A cysteine sits in the middle of this target's most inviting strand, with two serines and a glycine before it and an isoleucine and a leucine after. The target is the protein ApaG from Oceanospirillales, and a binder can lay a strand of its own alongside that stretch.

The target sequence: MTDTCPHPVKIDVVTEYLPHESEPNESEFVFRYTITITNESNQTIKLLSRHWIITDGENQVEHIQGDGVVGQQPSIAPGTSYTYSSGCILPTPVGSMYGSYQMQAKDGQLFNAPITPFTLAVPNIVH

The binder, a 78-residue miniprotein, starts as: MSRRDEEAAEVEALLQKHLAAIAERGGHYTIPIEVERSDGRVLSLELFVMSSGPKISEEQFRRALRAALELRRRARRQ

Computed backbone of the complex, before any changes:
Amino acid sequence: MTDTCPHPVKIDVVTEYLPHESEPNESEFVFRYTITITNESNQTIKLLSRHWIITDGENQVEHIQGDGVVGQQPSIAPGTSYTYSSGCILPTPVGSMYGSYQMQAKDGQLFNAPITPFTLAVPNIVH
Amino acid sequence: MSRRDEEAAEVEALLQKHLAAIAERGGHYTIPIEVERSDGRVLSLELFVMSSGPKISEEQFRRALRAALELRRRARRQ
């Protein structure tokens, strides 16, 4: 309870629509997302697992859960960041993701770092 | 052998490797993508796929594999 919050971890997300890999006529919209996890605490933290909740534009919801990210359980030193990318194909031109990372502080304490909802969307204007 | 031919062959090999697993999954699955960096480290990227239909066709999966290989290509350049 009290000692799982606050563990100051900042999570920044950048998304990108990949038009050349998408096939709108087949309802396939490819997105890349890049996550930067910044440890703002004074202890090293280790990322143990992730849980994603993904919702498409027709309100279909899926969950992804597993150990680590990109095959890694990175340890993130105080004041440093860890950045990784992955991808998603949605059946709609818009959707959203949110979730959490389970983390372990150097003192052994487990806590969750929430991932605030972010949008995956095809841009309005053809470039 | 051209780069296009090499990529097509890789897509077909991955298709055969994963075909049975996809047939069992309905419409939602994850494609793991291994990326070898120049320093020899191997990262395992993921492409999560949500489909509108209850089953995944071979052609749908082939397109998803091409997208996965593009994500790998971008990760190698980054």

Everything here is computed, not measured: structures come from a prediction model, and the effect of each sequence change is inferred from how that model rates the interface.

In the starting model, the binder's second strand pairs with target residues Gly87 and Ile89. Its Leu47 covers Gly87, Cys88 and Ile89, while Phe48 and Met50 lie over Ile54 and its neighbors. Its second helix runs past an acidic patch, Glu21, Glu23, Glu26 and Glu28. Each round tries two swaps on the best design so far, called the parent.

## Round 1: L43M/L71I

What happens when two leucines, Leu43 on strand 2 and Leu71 on helix 2, become other greasy side chains? The pair is predicted to destabilize the complex, clearly though not drastically, and the parent stays. Leu43 rests on the target's Gln72, whereas Met43 finds no steady partner. Leu71 covers Arg32; Ile71 also reaches Leu18 and Ser86. Elsewhere, the binder's Leu45 lets go of Val70. Perhaps the lost contacts around Val70 and Gln72 outweigh the helix's gains, but the round cannot separate the swaps.

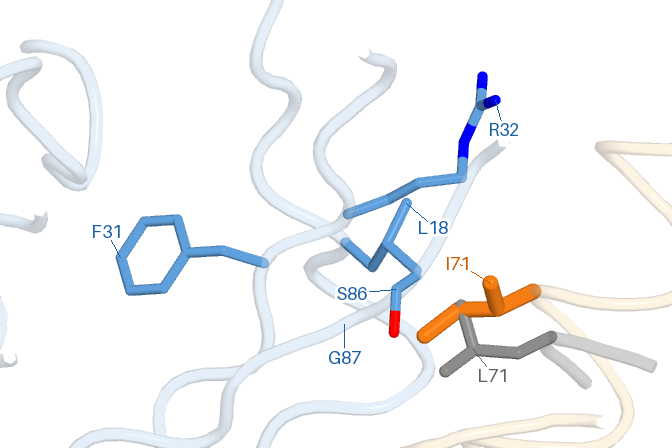
Close-up of L71I, with the old side chain gray, the new one orange, and target residues Leu18, Phe31, Arg32, Ser86 and Gly87 blue. These views use one predicted model apiece and draw its polar contacts as dashes; the text counts only contacts that most of the models share.

## Round 2: R41Q/A64E

Can the edges of the interface take a change of charge, with Arg41 on strand 2 turned neutral and Ala64 on helix 2 turned acidic? Together the swaps are expected to reduce affinity greatly, so the parent is kept. Before, Arg41 only grazes the target's Gln72 and Ala64 only grazes Ile89. Afterwards the model cannot place the binder reliably, leaving no new contacts to read. A larger, charged glutamate may suit greasy Ile89 poorly, though R41Q could share the blame.

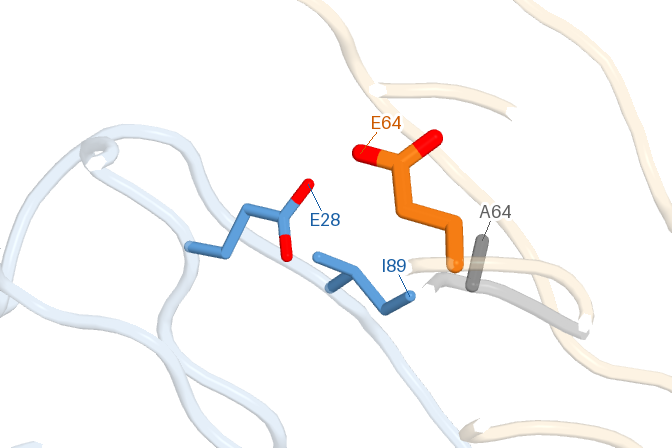
Close-up of A64E, with target residues Glu28 and Ile89.

## Round 3: S44H/R63K

Does a bulkier residue fit at Ser44 on strand 2, while Arg63 on helix 2 trades one positive charge for another? This variant is expected to be a much weaker binder, and the parent remains. Ser44 pairs backbone to backbone with the target's Val70; His44 touches Val70 but loses that bond. Arg63 has a salt bridge with Glu28, and Lys63 forms them with Glu23 and Glu26 instead. Since the positive charge is still satisfied, histidine's bulk is one possible culprit, not a proven one.

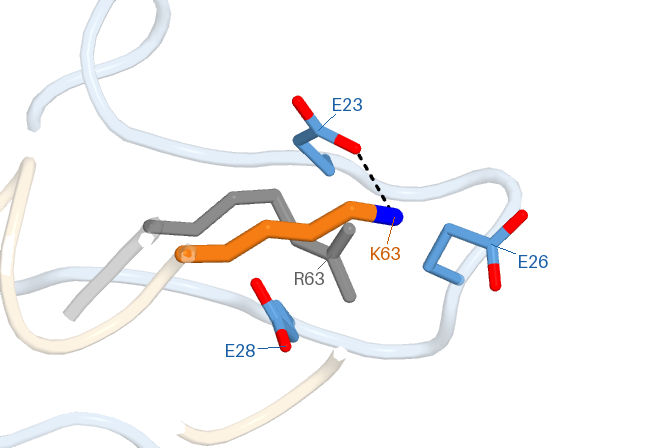
Close-up of R63K, with target residues Glu23, Glu26 and Glu28.

## Round 4: F48E/M50D

What if the two large greasy residues of strand 2 both become acids? The change is predicted to be severely harmful, and the parent carries on. Phe48 packs against the target's Ile54, Glu62 and Ile64, and Met50 against Ile54, Asp56, Gln60, Glu62 and Pro91. With both replaced, the predicted docking dissolves into uncertainty. The likely trouble is negative charge brought close to the target's own acids, although the two positions are not tested apart.

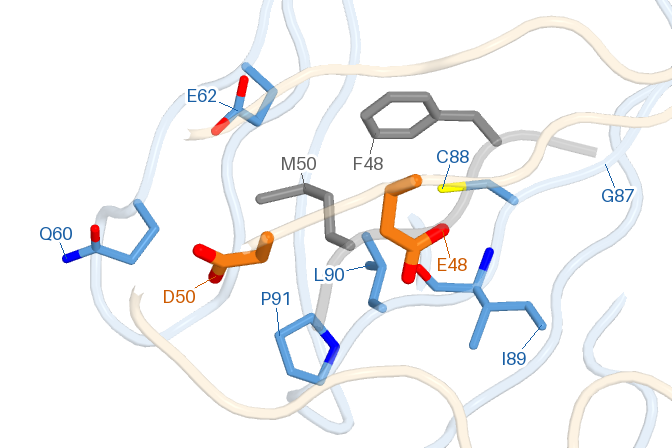
Close-up of F48E and M50D, laid onto the earlier design's pose, with target residues Gln60, Glu62, Gly87, Cys88, Ile89, Leu90 and Pro91.

## Round 5: R63K/E70R

Glu70 on helix 2 sits close to the target's Glu21, like charge against like; does an arginine there help, with R63K alongside? The pair is predicted to destabilize the complex strongly, and the parent holds. Yet Arg70 looks well employed, its side chain hydrogen-bonding to the backbone of Glu21 and forming a salt bridge with Glu28. Lys63 keeps only Glu26, by packing and a salt bridge. On strand 2, Ser44 loses its backbone bond to Val70. The charges look better matched than before, so the contacts do not explain the large drop.

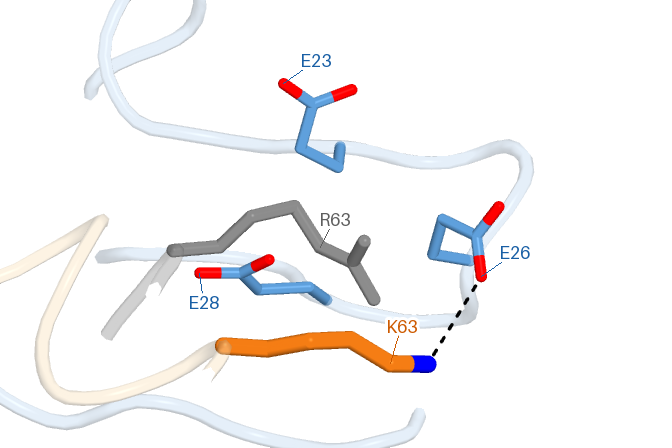
Close-up of R63K, with target residues Glu23, Glu26 and Glu28.

## Round 6: E46D/V49E

How much do a shortened acid at Glu46 and a new acid at Val49, both on strand 2, matter? The double swap is expected to reduce affinity by a wide margin, leaving the parent in place. Glu46 has a salt bridge with the target's Arg50 and a backbone pairing with Gly87, while Val49 packs against Ile89. The variant yields no dependable arrangement to compare. Charge placed against greasy Ile89 is a plausible cause, but the shorter Asp46 may contribute.

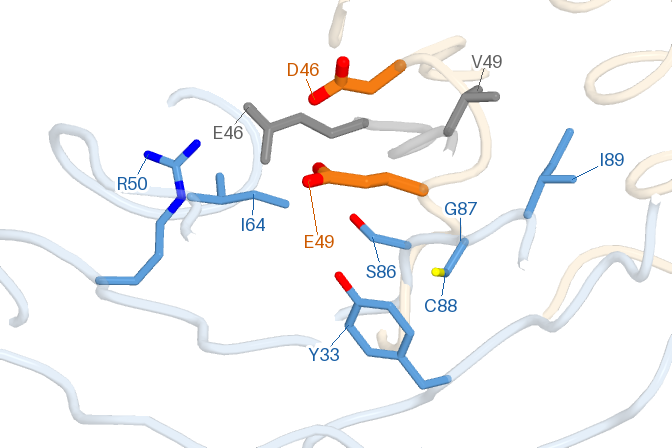
Close-up of V49E and E46D, laid onto the earlier design's pose, with target residues Tyr33, Arg50, Ile64, Ser86, Gly87, Cys88 and Ile89.

## Round 7: L47G/Q78E

Is the side chain of Leu47 needed where strand 2 crosses Gly87, Cys88 and Ile89, if Gln78 at the binder's tail becomes glutamate too? The result is expected to be a far weaker binder, and the parent survives. Leu47 covers all three target residues; Gln78 merely brushes Arg32. The model loses its grip on where the variant sits. Glycine has no side chain to cover that greasy stretch, which probably hurts, though Q78E is not ruled out.

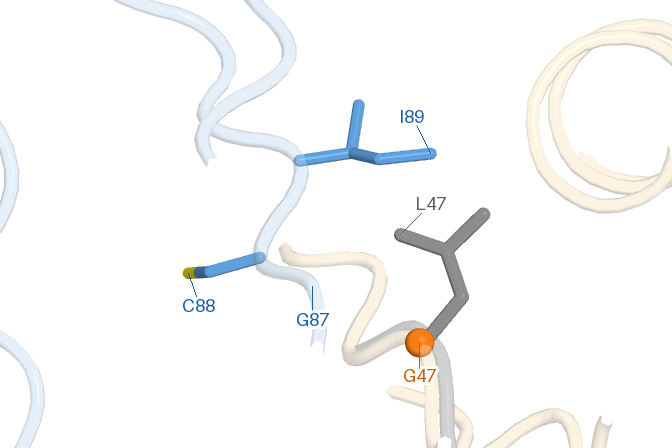
Close-up of L47G, with target residues Gly87, Cys88 and Ile89.

## Round 8: V49L/R63N

Suppose Val49 grows by one carbon and Arg63 gives up its charge: does the complex notice? Hardly; the pair is predicted to be harmless, and with no gain the parent stays. Leu49 packs against the target's Ile89 just as Val49 does, which fits one greasy residue standing in for another. Asn63 loses the salt bridge to Glu28 and the contact with Glu26, but keeps touching Glu23 and Glu28 and hydrogen-bonds to Glu28.

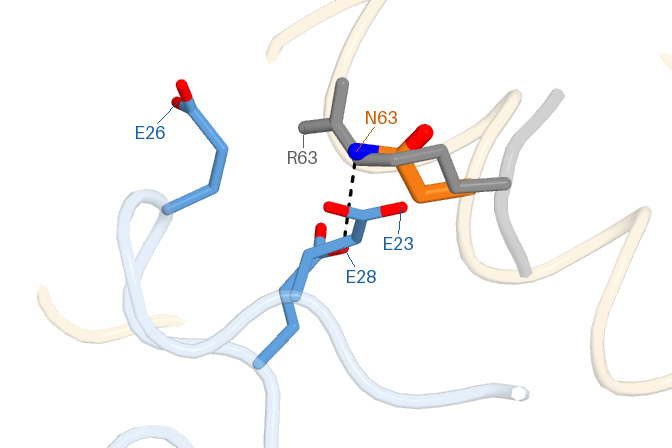
Close-up of R63N, with target residues Glu23, Glu26 and Glu28.

## Round 9: L45V/M50E

Does a longer acid fare well at Met50 on strand 2, with Leu45 trimmed to valine? The combination is predicted to be very harmful, and the parent is unchanged. Leu45 packs against the target's Val70, and Met50 spans Ile54, Asp56, Gln60, Glu62 and Pro91. No trustworthy contacts remain in the variant. Glu50 would bring negative charge near Asp56 and Glu62, a likely source of repulsion; valine, still greasy, seems the milder change but is not cleared.

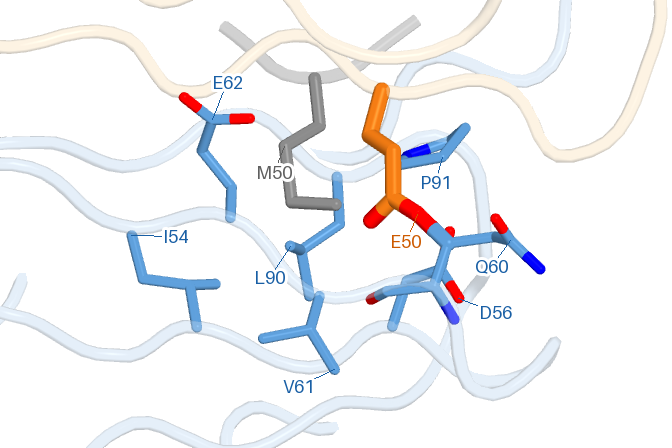
Close-up of M50E, with target residues Ile54, Asp56, Gln60, Val61, Glu62, Leu90 and Pro91.

## Round 10: H28R/L71V

His28 on strand 1 faces the target's Glu62; would an arginine serve better, with Leu71 on helix 2 shortened to valine? This version is predicted to destabilize the complex badly, so the parent stands. His28 packs against Glu62 and hydrogen-bonds to it, while Arg28 only skims Gln60 and Glu62. Val71 keeps Arg32 and adds Ser86, but Leu45 loses Val70. Opposite charges should suit each other at Glu62, and the contacts alone do not account for so large a fall.

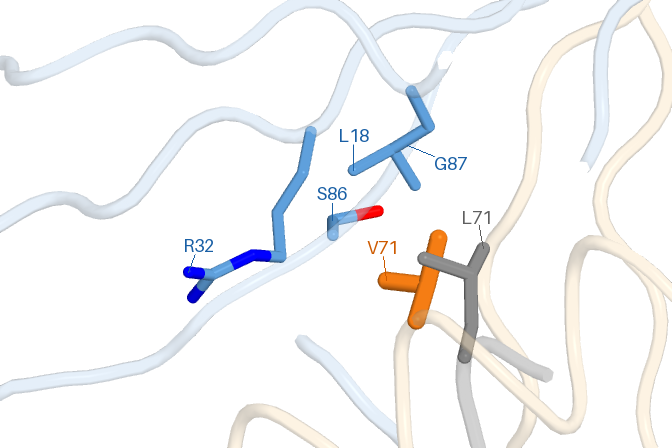
Close-up of L71V, with target residues Leu18, Arg32, Ser86 and Gly87.

## Round 11: S52T/R63K

What does one extra methyl group do at Ser52, in the loop after strand 2, when paired with R63K? The pair is expected to reduce affinity heavily, and the parent persists. Thr52 packs against the target's Pro91, which Ser52 only grazes. Lys63 has salt bridges with Glu23 and Glu26, where Arg63 has one with Glu28. Leu45 drops Val70, and Arg74 no longer packs on Arg32. The local contacts look sound, so the cause stays unclear, but R63K has now accompanied three different partners into large losses.

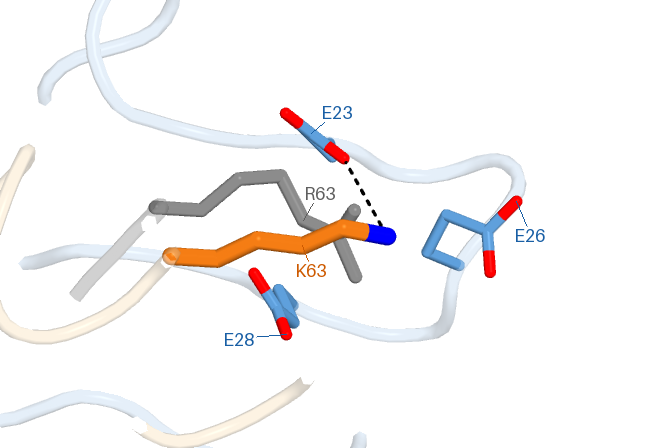
Close-up of R63K, with target residues Glu23, Glu26 and Glu28.

## Round 12: F48L/R63E

Can leucine replace the ring of Phe48 while Arg63 reverses its charge? The variant is expected to be a drastically weaker binder, and the parent is retained. Phe48 packs on the target's Ile54, Glu62 and Ile64; Arg63 lies among Glu23, Glu26 and Glu28. The new binding pose is too uncertain to interpret. An acid at 63 would face three others, so repulsion is a reasonable suspicion, leaving F48L unjudged on its own.

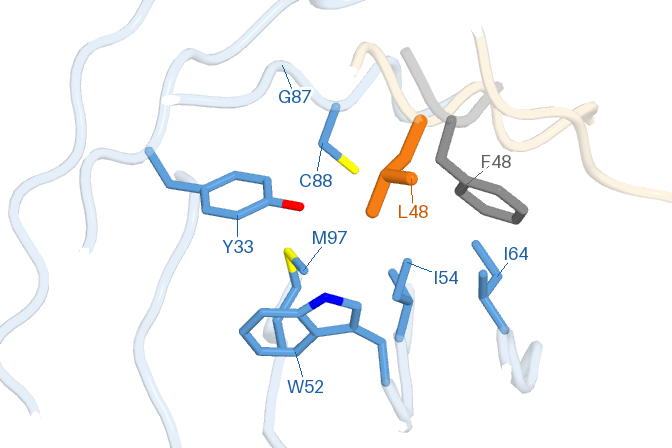
Close-up of F48L, with target residues Tyr33, Trp52, Ile54, Ile64, Gly87, Cys88 and Met97.

## Round 13: L43Q/F48H

What if two greasy positions on strand 2 turn more polar, Leu43 to glutamine and Phe48 to histidine? The pair is predicted to stabilize the complex, a plain gain, and this design becomes the new parent. Gln43 leaves the target's Gln72, packs on Val70 and hydrogen-bonds to Tyr82. His48 keeps Ile54, Ile64 and the backbone pairing with Gly87 and Ile89, but gives up Glu62. Histidine is still aromatic, which may be why it can hold the greasy contacts; how the credit divides is unknown.

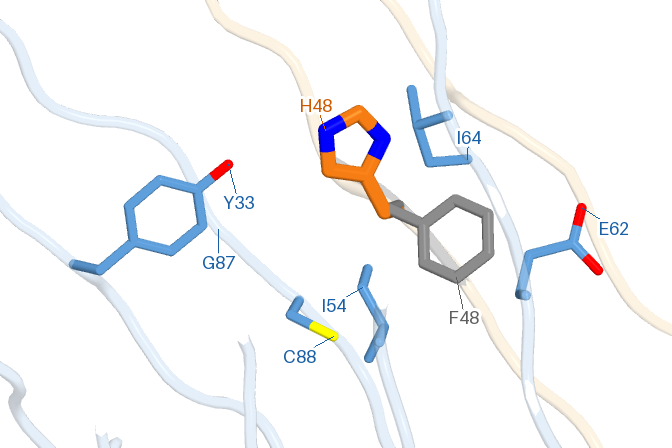
Close-up of F48H, with target residues Tyr33, Ile54, Glu62, Ile64, Gly87 and Cys88.

## Round 14: S51N/A67V

Is there room for a larger residue at Ala67 on helix 2, with Ser51 in the loop made asparagine? There seems to be: the swaps are predicted to be harmless, neither helping nor hurting, so the parent does not change. Ala67 touches the target's Glu21 and Val30; Val67 keeps Val30 and exchanges Glu21 for Ile89. Asn51 grazes Pro91 as Ser51 does. A small greasy residue replacing another fits the level result.

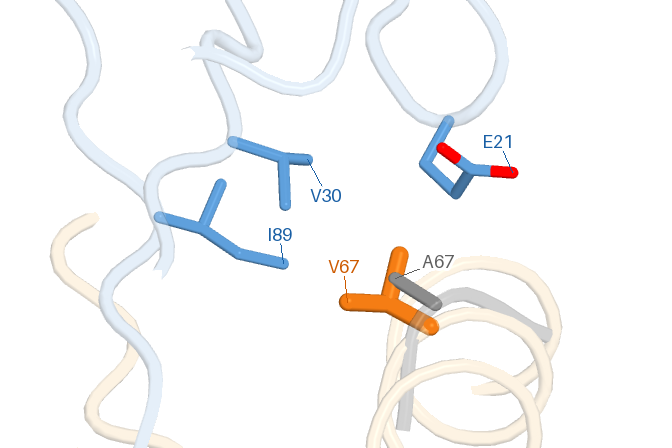
Close-up of A67V, with target residues Glu21, Val30 and Ile89.

## Round 15: E34L/S44G

Glu34 on strand 1 has no steady target contact; what if it becomes leucine while Ser44 on strand 2 becomes glycine? The double swap is expected to enhance affinity, again by a plain margin, and it becomes the parent. Leu34 packs on the target's Val70 and Gln72, and the binder's Pro32 joins it on Val70. Gly44 gives up the backbone bond to Val70, while Gln43 now reaches the backbone of Thr83 with its side chain. A greasy leucine meeting Val70 is a sensible reason for the gain, though glycine's share is untested.

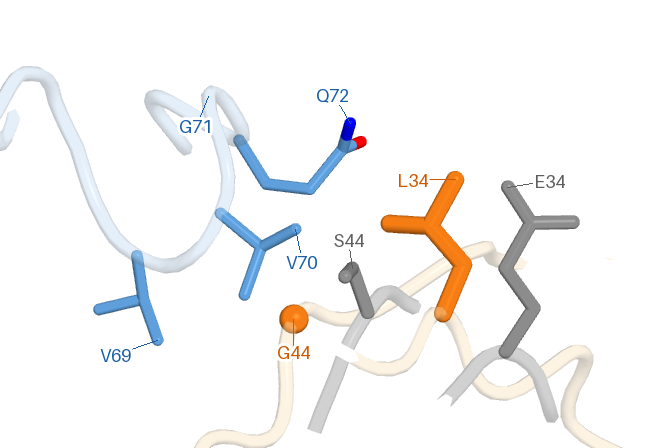
Close-up of S44G and E34L, with target residues Val69, Val70, Gly71 and Gln72.

## Round 16: H28R/Q60H

Does arginine at 28 behave differently in this parent, with the binder's own Gln60 on helix 2 turned to histidine? The pair is predicted to be harmless, bringing no real change, and the parent remains. Arg28 packs on the target's Glu62, as His28 does, and adds a salt bridge. His60 packs on Glu28, but Arg74 loses its salt bridge with Glu21. One charge pairing gained and another lost may roughly cancel.

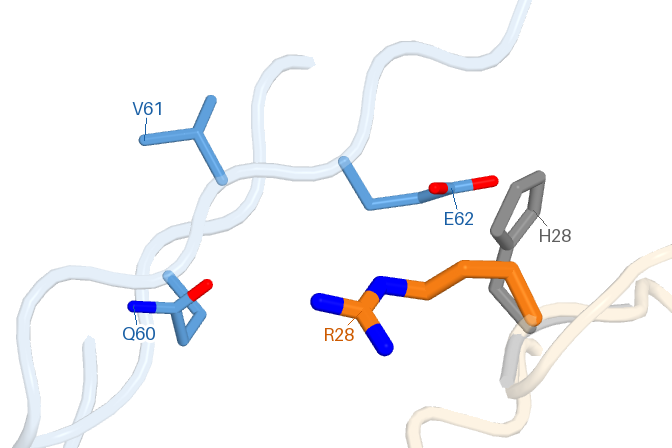
Close-up of H28R, with target residues Gln60, Val61 and Glu62.

## Round 17: H28R/K55R

And if H28R comes instead with K55R, in a loop away from the target? Affinity is expected to hold level, and the parent is kept. Arg28 again packs on Glu62 and forms a salt bridge with it. Neither Lys55 nor Arg55 has a steady target contact, and both are positively charged, so little change there is unsurprising. The added salt bridge brings no visible benefit.

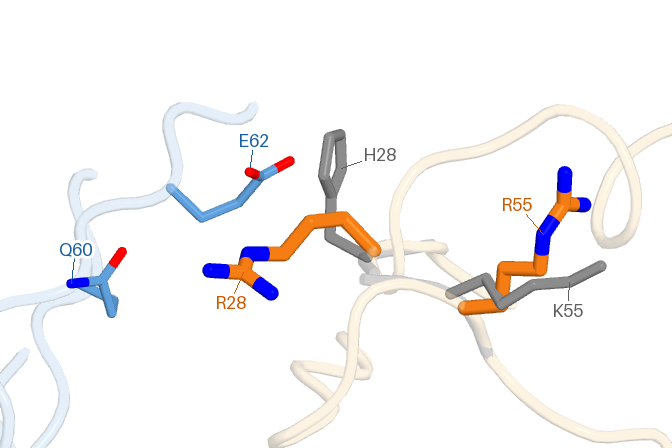
Close-up of H28R and K55R, with target residues Gln60 and Glu62.

## The best design

The best design is the one from round 15, carrying L43Q, F48H, E34L and S44G. It is predicted to be a far stronger binder than the start, with a confidently modelled interface.

The final sequence: MSRRDEEAAEVEALLQKHLAAIAERGGHYTIPILVERSDGRVQGLELHVMSSGPKISEEQFRRALRAALELRRRARRQ

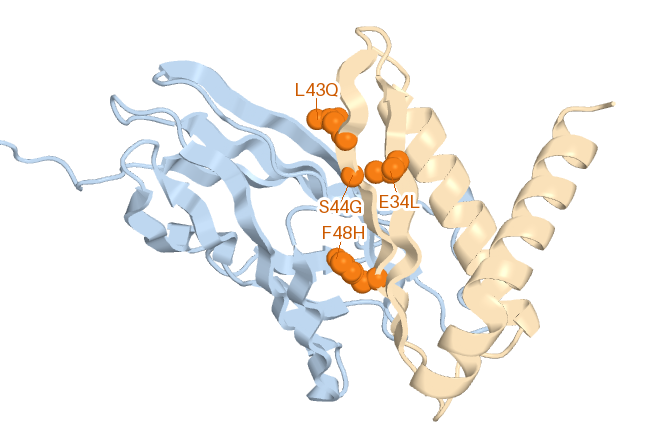
The whole final complex, target pale blue and binder pale orange, with the side chains that differ from the start shown as orange spheres.

## What this target wants from a binder

The predictions favor a strand laid along Gly87 to Ile89, with greasy side chains at its center. Leu47 covers Gly87, Cys88 and Ile89, and position 49 accepts valine or leucine against Ile89. Position 48 favors an aromatic residue over Ile54 and Ile64, with histidine part of an improving pair. Met50 suits its mixed surroundings; both rounds that put an acid there fail badly, though never with that swap alone. Glu46 is worth keeping for its salt bridge with Arg50.

Around Val70 and Tyr82, the favored set is Leu34, Gln43 and Gly44: a greasy contact, a polar one and a small residue. Their separate shares are unknown.

On the helix, Ala67 or Val67 fits beside Val30, and Leu71 remains the safest choice near Arg32. Arg74 offers positive charge to Glu16 and Glu21. At 63, arginine and asparagine both hold up, while lysine and glutamate appear only in rounds with large losses. Position 28 takes histidine or arginine equally well in the final parent, despite arginine's poor showing earlier beside L71V.

Above all, the predictions advise against acids facing Ile89 or the target's own acidic residues, and against stripping side chains from the central strand. They also warn that a sensible-looking new salt bridge does not guarantee a better binder.